A phenylalanine projected from a loop of the target, next to an aspartate and close to strands bearing a tryptophan and several tyrosines. This aromatic surface belonged to a DUF2963 domain-containing protein from Candidatus Phytoplasma sp. AldY-WA1, and the binder was a nanobody of 124 residues. All structures and binding outcomes described here were computed, and none was measured.

Target sequence: MKFKKHTRKHGYKIIEEYNSNNQLIKQTTYYTDDKTIWYITEYNEHGKLIKETTYNFDGTINCIKEFNEDKKIIKKTCYYFNYKTI

Starting nanobody: QVQLVESGGGLVQAGGSLRLSCAASGRTFSIYTMGWFRQAPGKEREFVAAINWNRGSTYYADSVKGRFTISRDNAKNTVYLQMNSLKPEDTAVYYCAARAESDDGSTGGPLEYWGQGTQVTVSS

Here is the predicted structure of the unmutated complex.
């Protein structure tokens, strides 16, 4: 049974999602406005970090990083948000 | 691995102006956001202003809009906070903060760095 847990660490709002085995699969951490997402971390069924998405203050994605089991980046996609120059 | 040093604080009369500076050093290439927070005695630290590093877009708390301006100098890895029309309620320790991408997954998220703070006192 999948469930969400609302918590707060060092003043930051955090939403954690757990699988039926009580393992953390996703964490959403907010900026201090409690509304704008700062970053999301995702975990596989073995508790290993597999993905991190960071956000700018405007709610647009800054970077997406994917990791191997040794916590090394295997893929990194960063976005330039100046659409006038693309 | 990023150090932040604030300067420019001081004592000023209401209606006056101050300009704060925050110089970043170390692994500054990974910084994607810088900003200012403040903490008055007995109060929680609160957001003041932020700038997205690559895009230059700026954000302000409602209490400072129209009075404060955040800007940056990428060549110097420095952000500034121009504070105009200062009020006694702006009295606080002002902190510079930076958010940066980590080099691997060991931290479980991006990195956050804080300066030591600079005192701003606005007398009536």
């Amino acid at each position: 049974m999948k469930f969400k847990k609302h918590t707060r660490k060092h003043g930051y709002k955090i939403i954690e999602e757990y699988n039926s085995n009580n393992q953390l699969i996703k964490q959403t951490t907010y900026y201090t406005d409690d509304k704008t997402i700062w970053y999301i971390t995702e975990y596989n069924e073995h508790g290993k970090l597999i993905k991190e998405t960071t956000y700018n203050f405007d709610g647009t994605i800054n970077c997406i990083k994917e990791f191997n089991e040794d916590k090394k980046i295997i893929k990194k996609t960063c976005y330039y948000f100046n659409y006038k120059t693309i | 691995q990023v150090q932040l040093v604030e300067s420019g604080g001081g004592l000023v009369q209401a209606g006056g102006s101050l300009r704060l500076s925050c110089a970043a050093s170390g692994r500054t290439f990974s910084i994607y956001t810088m900003g200012w927070f403040r903490q008055a005695p007995g109060k929680e630290r609160e957001f003041v202003a932020a700038i997205n590093w690559n895009r230059g877009s700026t954000y302000y708390a409602d209490s400072v809009k129209g009075r404060f301006t955040i800007s940056r100098d990428n060549a110097k890895n420095t952000v500034y906070l121009q504070m105009n029309s200062l009020k006694p309620e702006d009295t606080a320790v002002y902190y510079c903060a930076a958010r940066a991408e980590s080099d691997d997954g060991s931290t479980g998220g991006p990195l956050e760095y804080w300066g030591q703070g600079t005192q701003v006192t606005v007398s009536s």

In the starting model, the loop phenylalanine, F57, was surrounded by binder residues T33, F47, A50 and Y59. The nanobody's CDR3 lay across the target's strands, from Y12 and W38 to K65. Each variant was made from the best design at the time, called the parent sequence, and compared with it. Residues are numbered sequentially along each chain, without an antibody numbering scheme.

## Variant 1: N54H

The N54H variant was predicted to bind the target about as well as the parent sequence. The CDR2 asparagine had made no lasting contact, whereas the histidine ring reached the target's Y80. Touching this loop tyrosine apparently added little, and the edit was not kept.

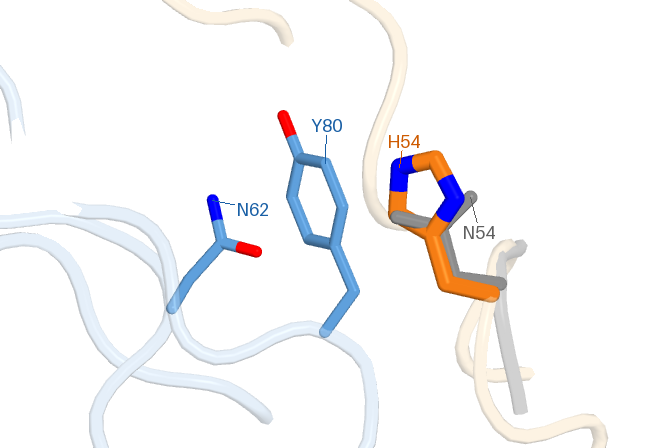
N54H near target residues N62 and Y80, with the old side chain in gray, the new one in orange and the target's residues in blue. In every panel, a dashed line is a polar contact in that particular model; some don't hold up in repeat predictions, and the text doesn't count them.

## Variant 2: G109Y

With G109Y, binding was expected to fall far below that of the parent sequence. The CDR3 glycine had formed a hydrogen bond from its backbone to the target's E52, and the variant could not be placed on the target with confidence. Glycine allows close approach and unusual backbone angles, either of which a tyrosine might have prevented. The glycine stayed.

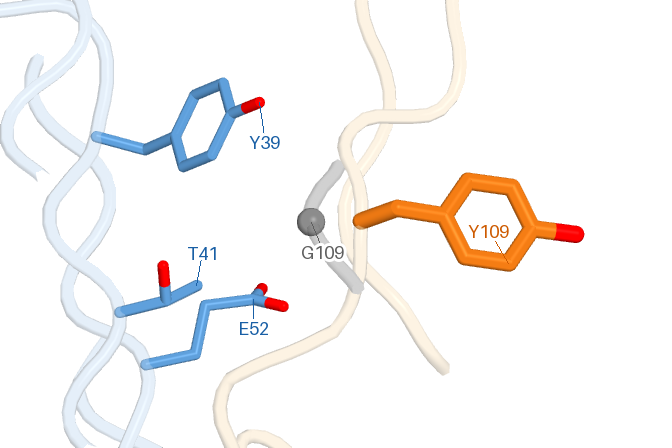
G109Y, laid onto the parent's pose, with target residues Y39, T41 and E52.

## Variant 3: R55K+S102N

For R55K+S102N, predicted binding went down sharply. In CDR2, R55 had formed a salt bridge with the target's D58, rested against its F81 and hydrogen-bonded to the backbone there. In CDR3, S102 had bonded to the target's K65 through both backbone and side chain. Although each edit looked conservative, the pair gave no dependable model of the complex, and the loss could not be assigned to either. Both were dropped.

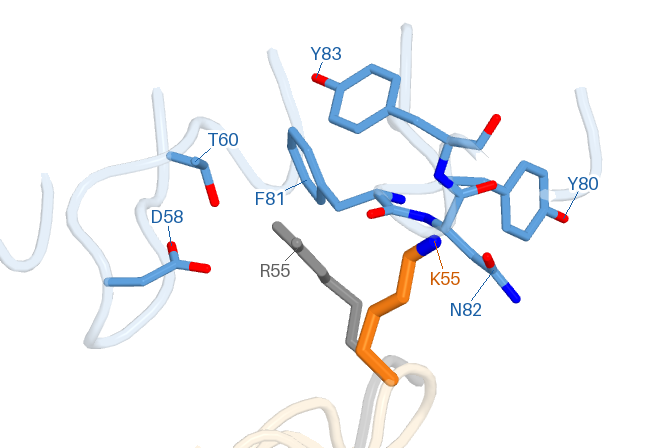
R55K, laid onto the parent's pose, with nearby target residues including D58, Y80 and F81.

## Variant 4: R99F

The R99F variant bound the target better in the prediction. The CDR3 arginine had lain against the target's Y31 and W38 and hydrogen-bonded to its Y12. Phenylalanine gave up that bond but kept both aromatic neighbours, while the framework's F47 gained a contact with the target's D33. A neutral ring probably suited this aromatic patch better than a flexible, charged chain. The variant became the parent sequence.

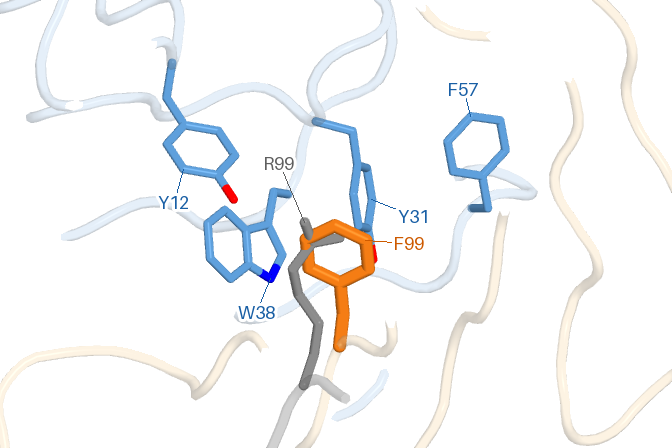
R99F among target residues Y12, Y31, W38 and F57.

## Variant 5: Y32R

Once Y32R was introduced, binding was expected to decrease greatly. The CDR1 tyrosine had hydrogen-bonded to the target's W38 and leaned on its T54 and N62. With arginine, the binder's position became too uncertain to read contacts from. The ring may have supplied a compact, flat surface that a long, charged side chain could not replace. The edit was discarded.

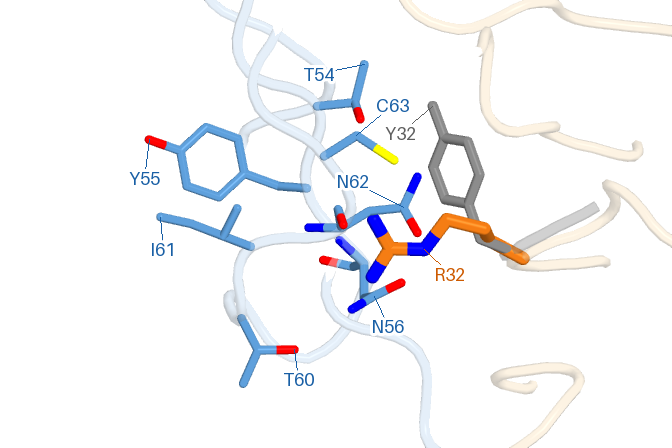
Y32R, laid onto the parent's pose, with nearby target residues including T54, Y55, N56 and N62.

## Variant 6: T33A

Predicted binding went down with T33A. The CDR1 threonine had sat against the target's F57, which the smaller alanine only grazed. The binder's F99 now touched that ring, but its F47 lost the target's D33 and its N52 lost a hydrogen bond to the target's D58. Removing the threonine's methyl and hydroxyl seemed to loosen the fit around the loop, and threonine was retained.

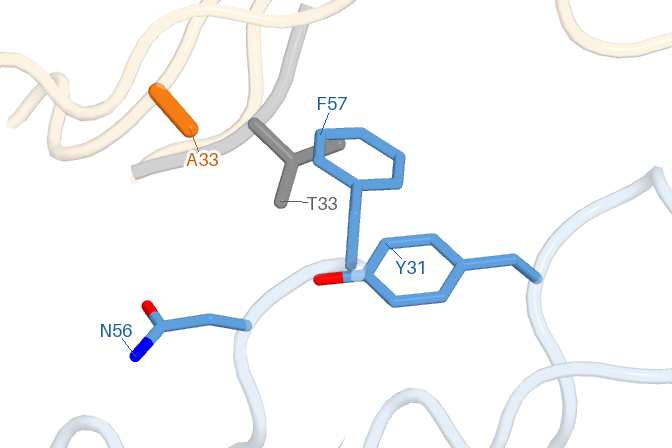
T33A with target residues Y31, N56 and F57.

## Variant 7: Y32F+Y59V

The Y32F+Y59V variant was predicted to bind better than the parent sequence. Without its hydroxyl, the binder's residue 32 lost the hydrogen bond to the target's W38, but it stayed against T54 and N62 and also reached Y55. In CDR2, valine kept the tyrosine's contacts with the target's F57 and D58 using much less bulk, and the nearby binder residue S57 gained a hydrogen bond to D58. This comparison could not divide the credit, and both edits were carried forward.

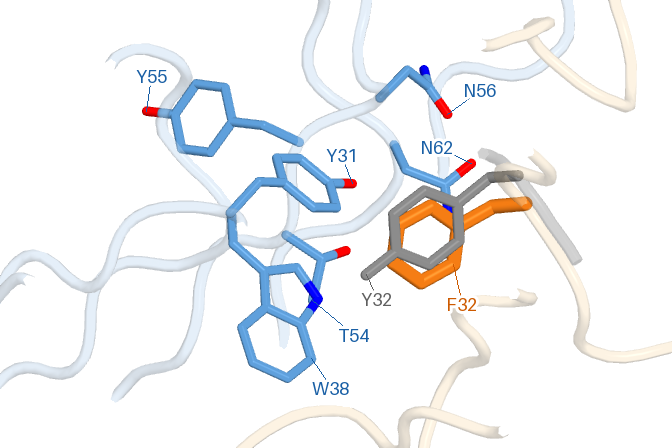
Y32F with nearby target residues including W38, T54, Y55 and N62.

## Variant 8: V59L+G109Y

With V59L+G109Y, binding was expected to drop steeply. Leucine still met the target's F57 but no longer its D58. The tyrosine at binder position 109 lay against the target's Y39, without the backbone bond to E52 that glycine had made. The binder's F32 also lost the target's T54, and its G105 lost a backbone hydrogen bond to the target's K71. Since G109Y had already been very damaging alone, it was the likelier cause, leaving the effect of leucine unknown. Neither edit was kept.

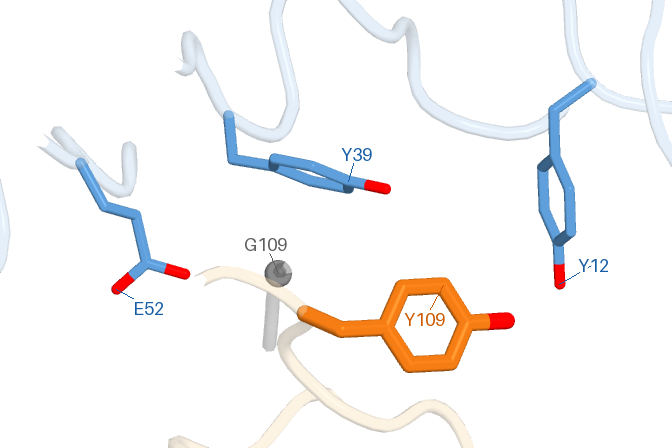
G109Y with target residues Y12, Y39 and E52.

## Variant 9: S102P

For S102P, modelled binding declined. Proline has neither a hydroxyl nor a backbone NH, and it scarcely reached the target's K65, to which serine had been hydrogen-bonded. The binder's T107 gained contacts with the target's L49 and F67, but the bond from G105 to the target's K71 disappeared, as did contacts of binder residues F32 and R55 with the target's T54 and F81, respectively. The rigid ring may have reshaped CDR3. Serine remained in place.

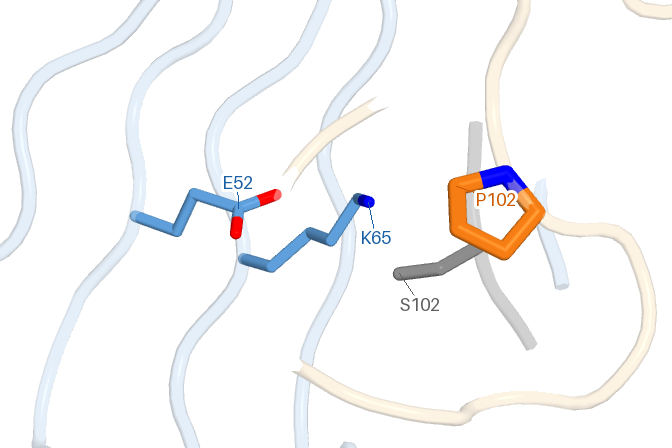
S102P with target residues E52 and K65.

## Variant 10: F99Y

The F99Y variant was predicted to bind more strongly. Tyrosine lay against the target's Y31 and W38 just as phenylalanine had, and its hydroxyl found no evident partner on the target. Elsewhere, the binder's E112 gained a hydrogen bond to the target's T32, while its F32 drew away from the target's T54 and Y55. These shifts did not clearly explain the gain. Y99 entered the parent sequence.

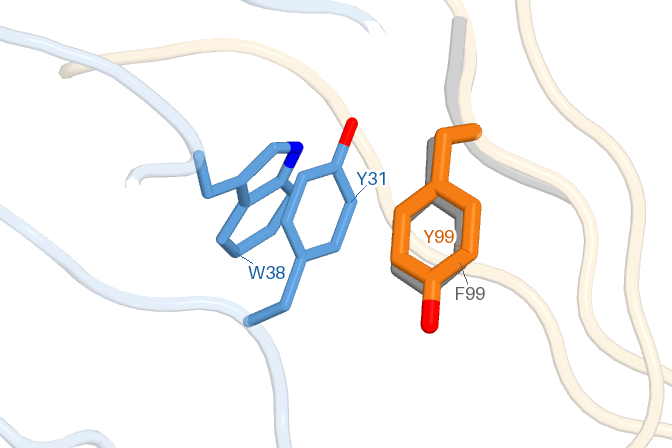
F99Y with target residues Y31 and W38.

## Variant 11: L111R

After L111R, binding was expected to increase over that of the parent sequence. Both leucine and arginine at this CDR3 position only brushed the target's W38, so direct contact offered no explanation. The binder's T33 gained a hydrogen bond to the backbone of the target's F57, and its G105 lost the one to the target's K71. Any benefit was probably indirect, perhaps through the conformation of CDR3. The edit was carried forward.

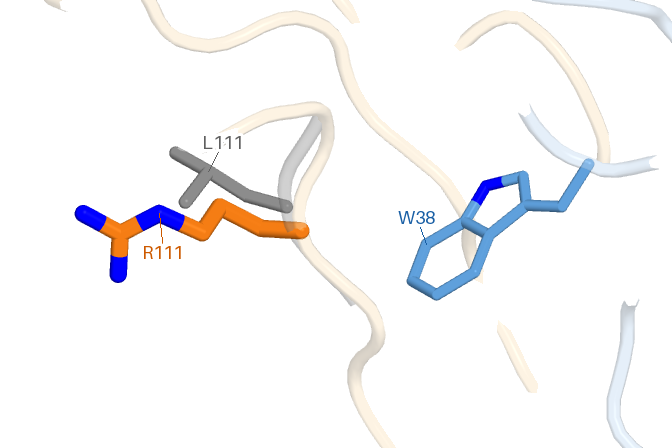
L111R beside the target's W38.

## Variant 12: V59Y

Predicted binding fell with V59Y, which restored the original CDR2 tyrosine. It touched the target's F57 and D58, as valine had. However, the binder's T33 exchanged its bond to the F57 backbone for one to the target's Y31, and its F32 lost the target's N56. The larger ring may have altered how the target loop was seated. Valine stayed, now supported by a single-edit comparison.

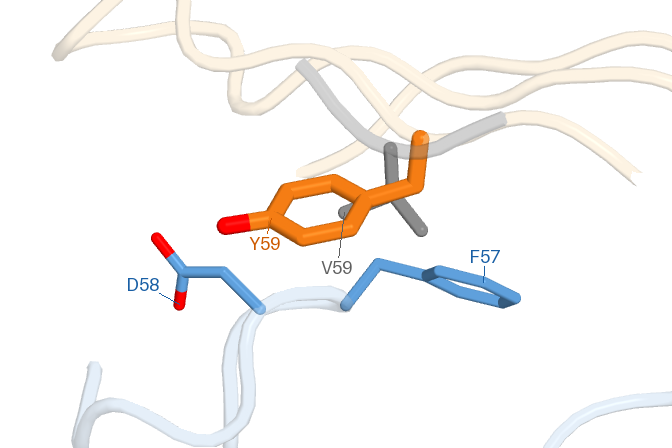
V59Y with target residues F57 and D58.

## Variant 13: F32Y+V59Y

The F32Y+V59Y variant bound far worse in the prediction. The binder's Y32 recovered its hydrogen bond to the target's W38 and kept N62, but gave up Y55 and N56. Its Y59 again met the target's F57 and D58. Although binder residues T33 and Y99 now lay against F57, T33 lost its bond to that residue's backbone, and the binder's N52 lost both N56 and D58 of the target. The drop exceeded that of V59Y alone, suggesting that phenylalanine at position 32 had value of its own, at least alongside Y59. Both reversions were rejected.

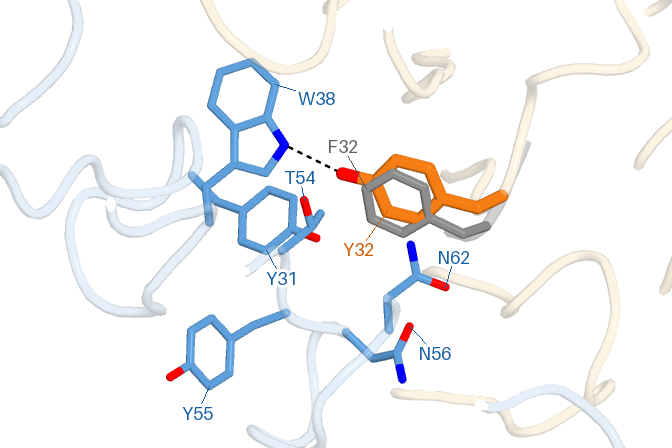
F32Y with nearby target residues including W38, Y55, N56 and N62.

## Variant 14: T33D

With T33D, binding was expected to decrease. The binder's new aspartate kept the hydrogen bond to the backbone of the target's F57, added one to Y31 and touched N56. The binder's F37 also reached F57, but its F32 lost the target's N56, and its N52 traded a bond to the target's D58 for one to N56. The new polar contacts may not have repaid the cost of confining a charge near an aromatic, acidic loop. Threonine was kept.

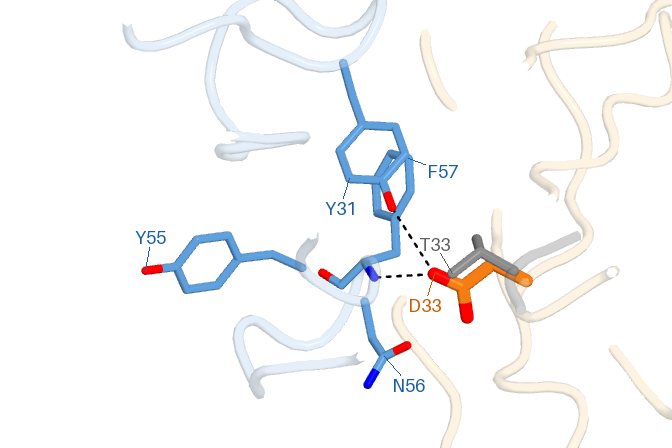
T33D with target residues Y31, Y55, N56 and F57.

## Variant 15: G109D

For G109D, predicted binding went down steeply. Glycine had bonded to the target's E52 through its backbone, while aspartate left no reliable arrangement of the complex. Repulsion from E52 may have contributed, but neutral tyrosine had also fared very badly here. A need for glycine's small size or backbone freedom fitted both results better, and the parent sequence was unchanged.

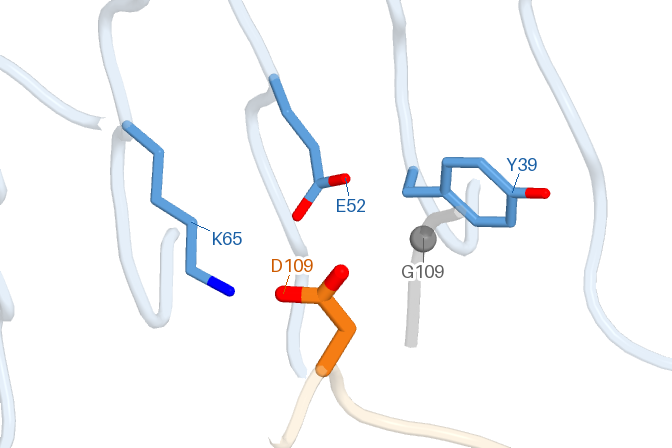
G109D, laid onto the parent's pose, with target residues Y39, E52 and K65.

## Variant 16: V59K

The V59K variant was predicted to bind less well. Lysine might have paired with the target's D58, yet it formed no salt bridge and lost the contact valine had made there, retaining only F57. Together with the tyrosine result, this suggested that a short, branched, nonpolar side chain fitted best beside the loop. The edit was dropped.

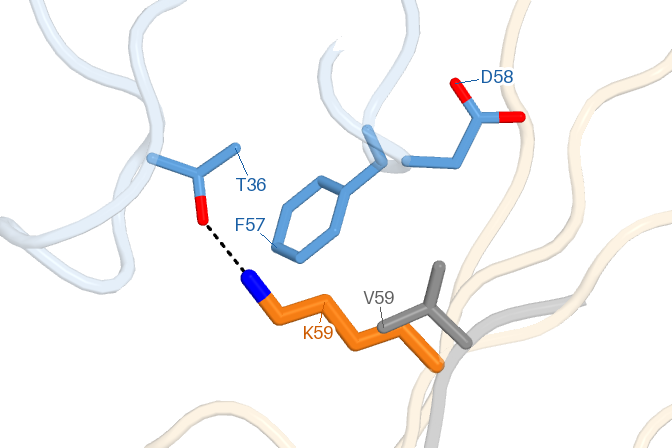
V59K with target residues T36, F57 and D58.

## Variant 17: S102G+P110F

Once S102G+P110F was introduced, binding was expected to decrease greatly. By this stage the binder's S102 only skimmed the target's K65, and glycine made no sustained contact. P110 had nestled against the target's W38, Y39 and T54, whereas phenylalanine kept the aromatic pair but met E52 in place of T54. The binder's G108 gained a backbone bond to E52, but its E101 moved away from that like charge and lost its packing against T54, and its N52 lost the bond to the target's D58. Either edit could have disturbed CDR3, and neither was kept.

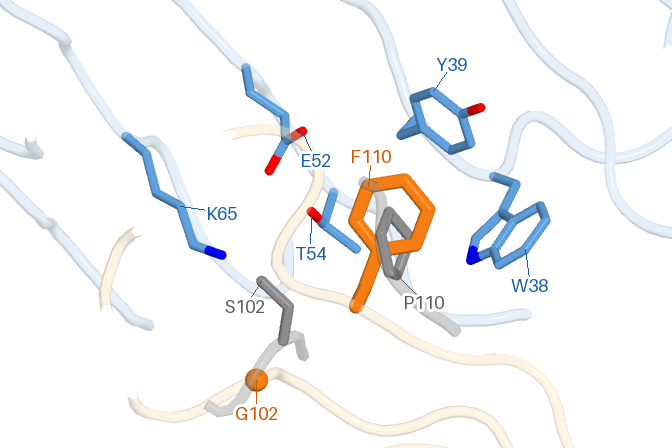
S102G+P110F with target residues W38, Y39, E52, T54 and K65.

## What the predictions favored

The best design was variant 11, which carried Y32F+Y59V+R99Y+L111R relative to the start. It was predicted to bind far better than the starting nanobody, and its interface was modelled with confidence.

Final nanobody: QVQLVESGGGLVQAGGSLRLSCAASGRTFSIFTMGWFRQAPGKEREFVAAINWNRGSTVYADSVKGRFTISRDNAKNTVYLQMNSLKPEDTAVYYCAAYAESDDGSTGGPREYWGQGTQVTVSS

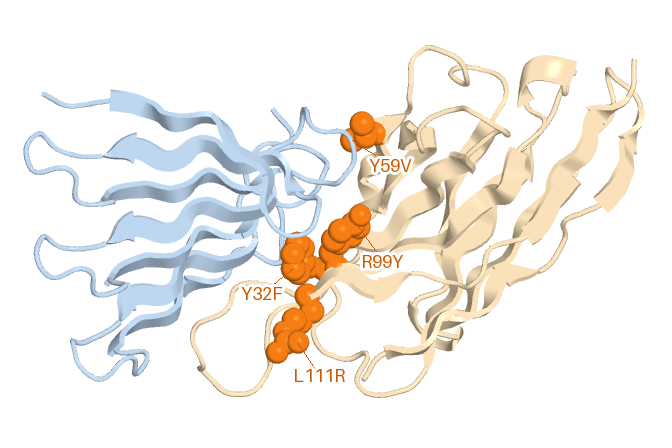
The whole final complex, with the target in pale blue, the binder in pale orange and the side chains that differ from the start as orange spheres.

Around the target's F57 and D58, the predictions favored a close, uncharged fit. Binder residues F47, A50 and V59 met the ring, T33 bonded to its backbone, and N52 and S57 bonded to the aspartate. Threonine at binder position 33 did better than alanine or aspartate, and valine at 59 better than tyrosine or lysine. At binder position 32, the preference was for a plain phenyl ring against the target's Y55, N56 and N62.

Over the target's Y31 and W38, the predictions favored an aromatic residue at binder position 99, especially tyrosine. CDR3 did best with glycine at 109, bonded to the target's E52, and with arginine at 111, for reasons the contacts left unclear. P110 covered the target's W38, Y39 and T54, E101 formed a salt bridge with its K65, and E112 bonded to its Y12 and T32, although none of these binder residues was edited alone.

The changes to avoid were a side chain at binder position 109, proline at 102 and the charged substitutions tried at 32, 33 and 59. Added hydrogen bonds did not reliably raise predicted binding. The predictions favored compact side chains around the target's loop and an aromatic ring against its tyrosine and tryptophan.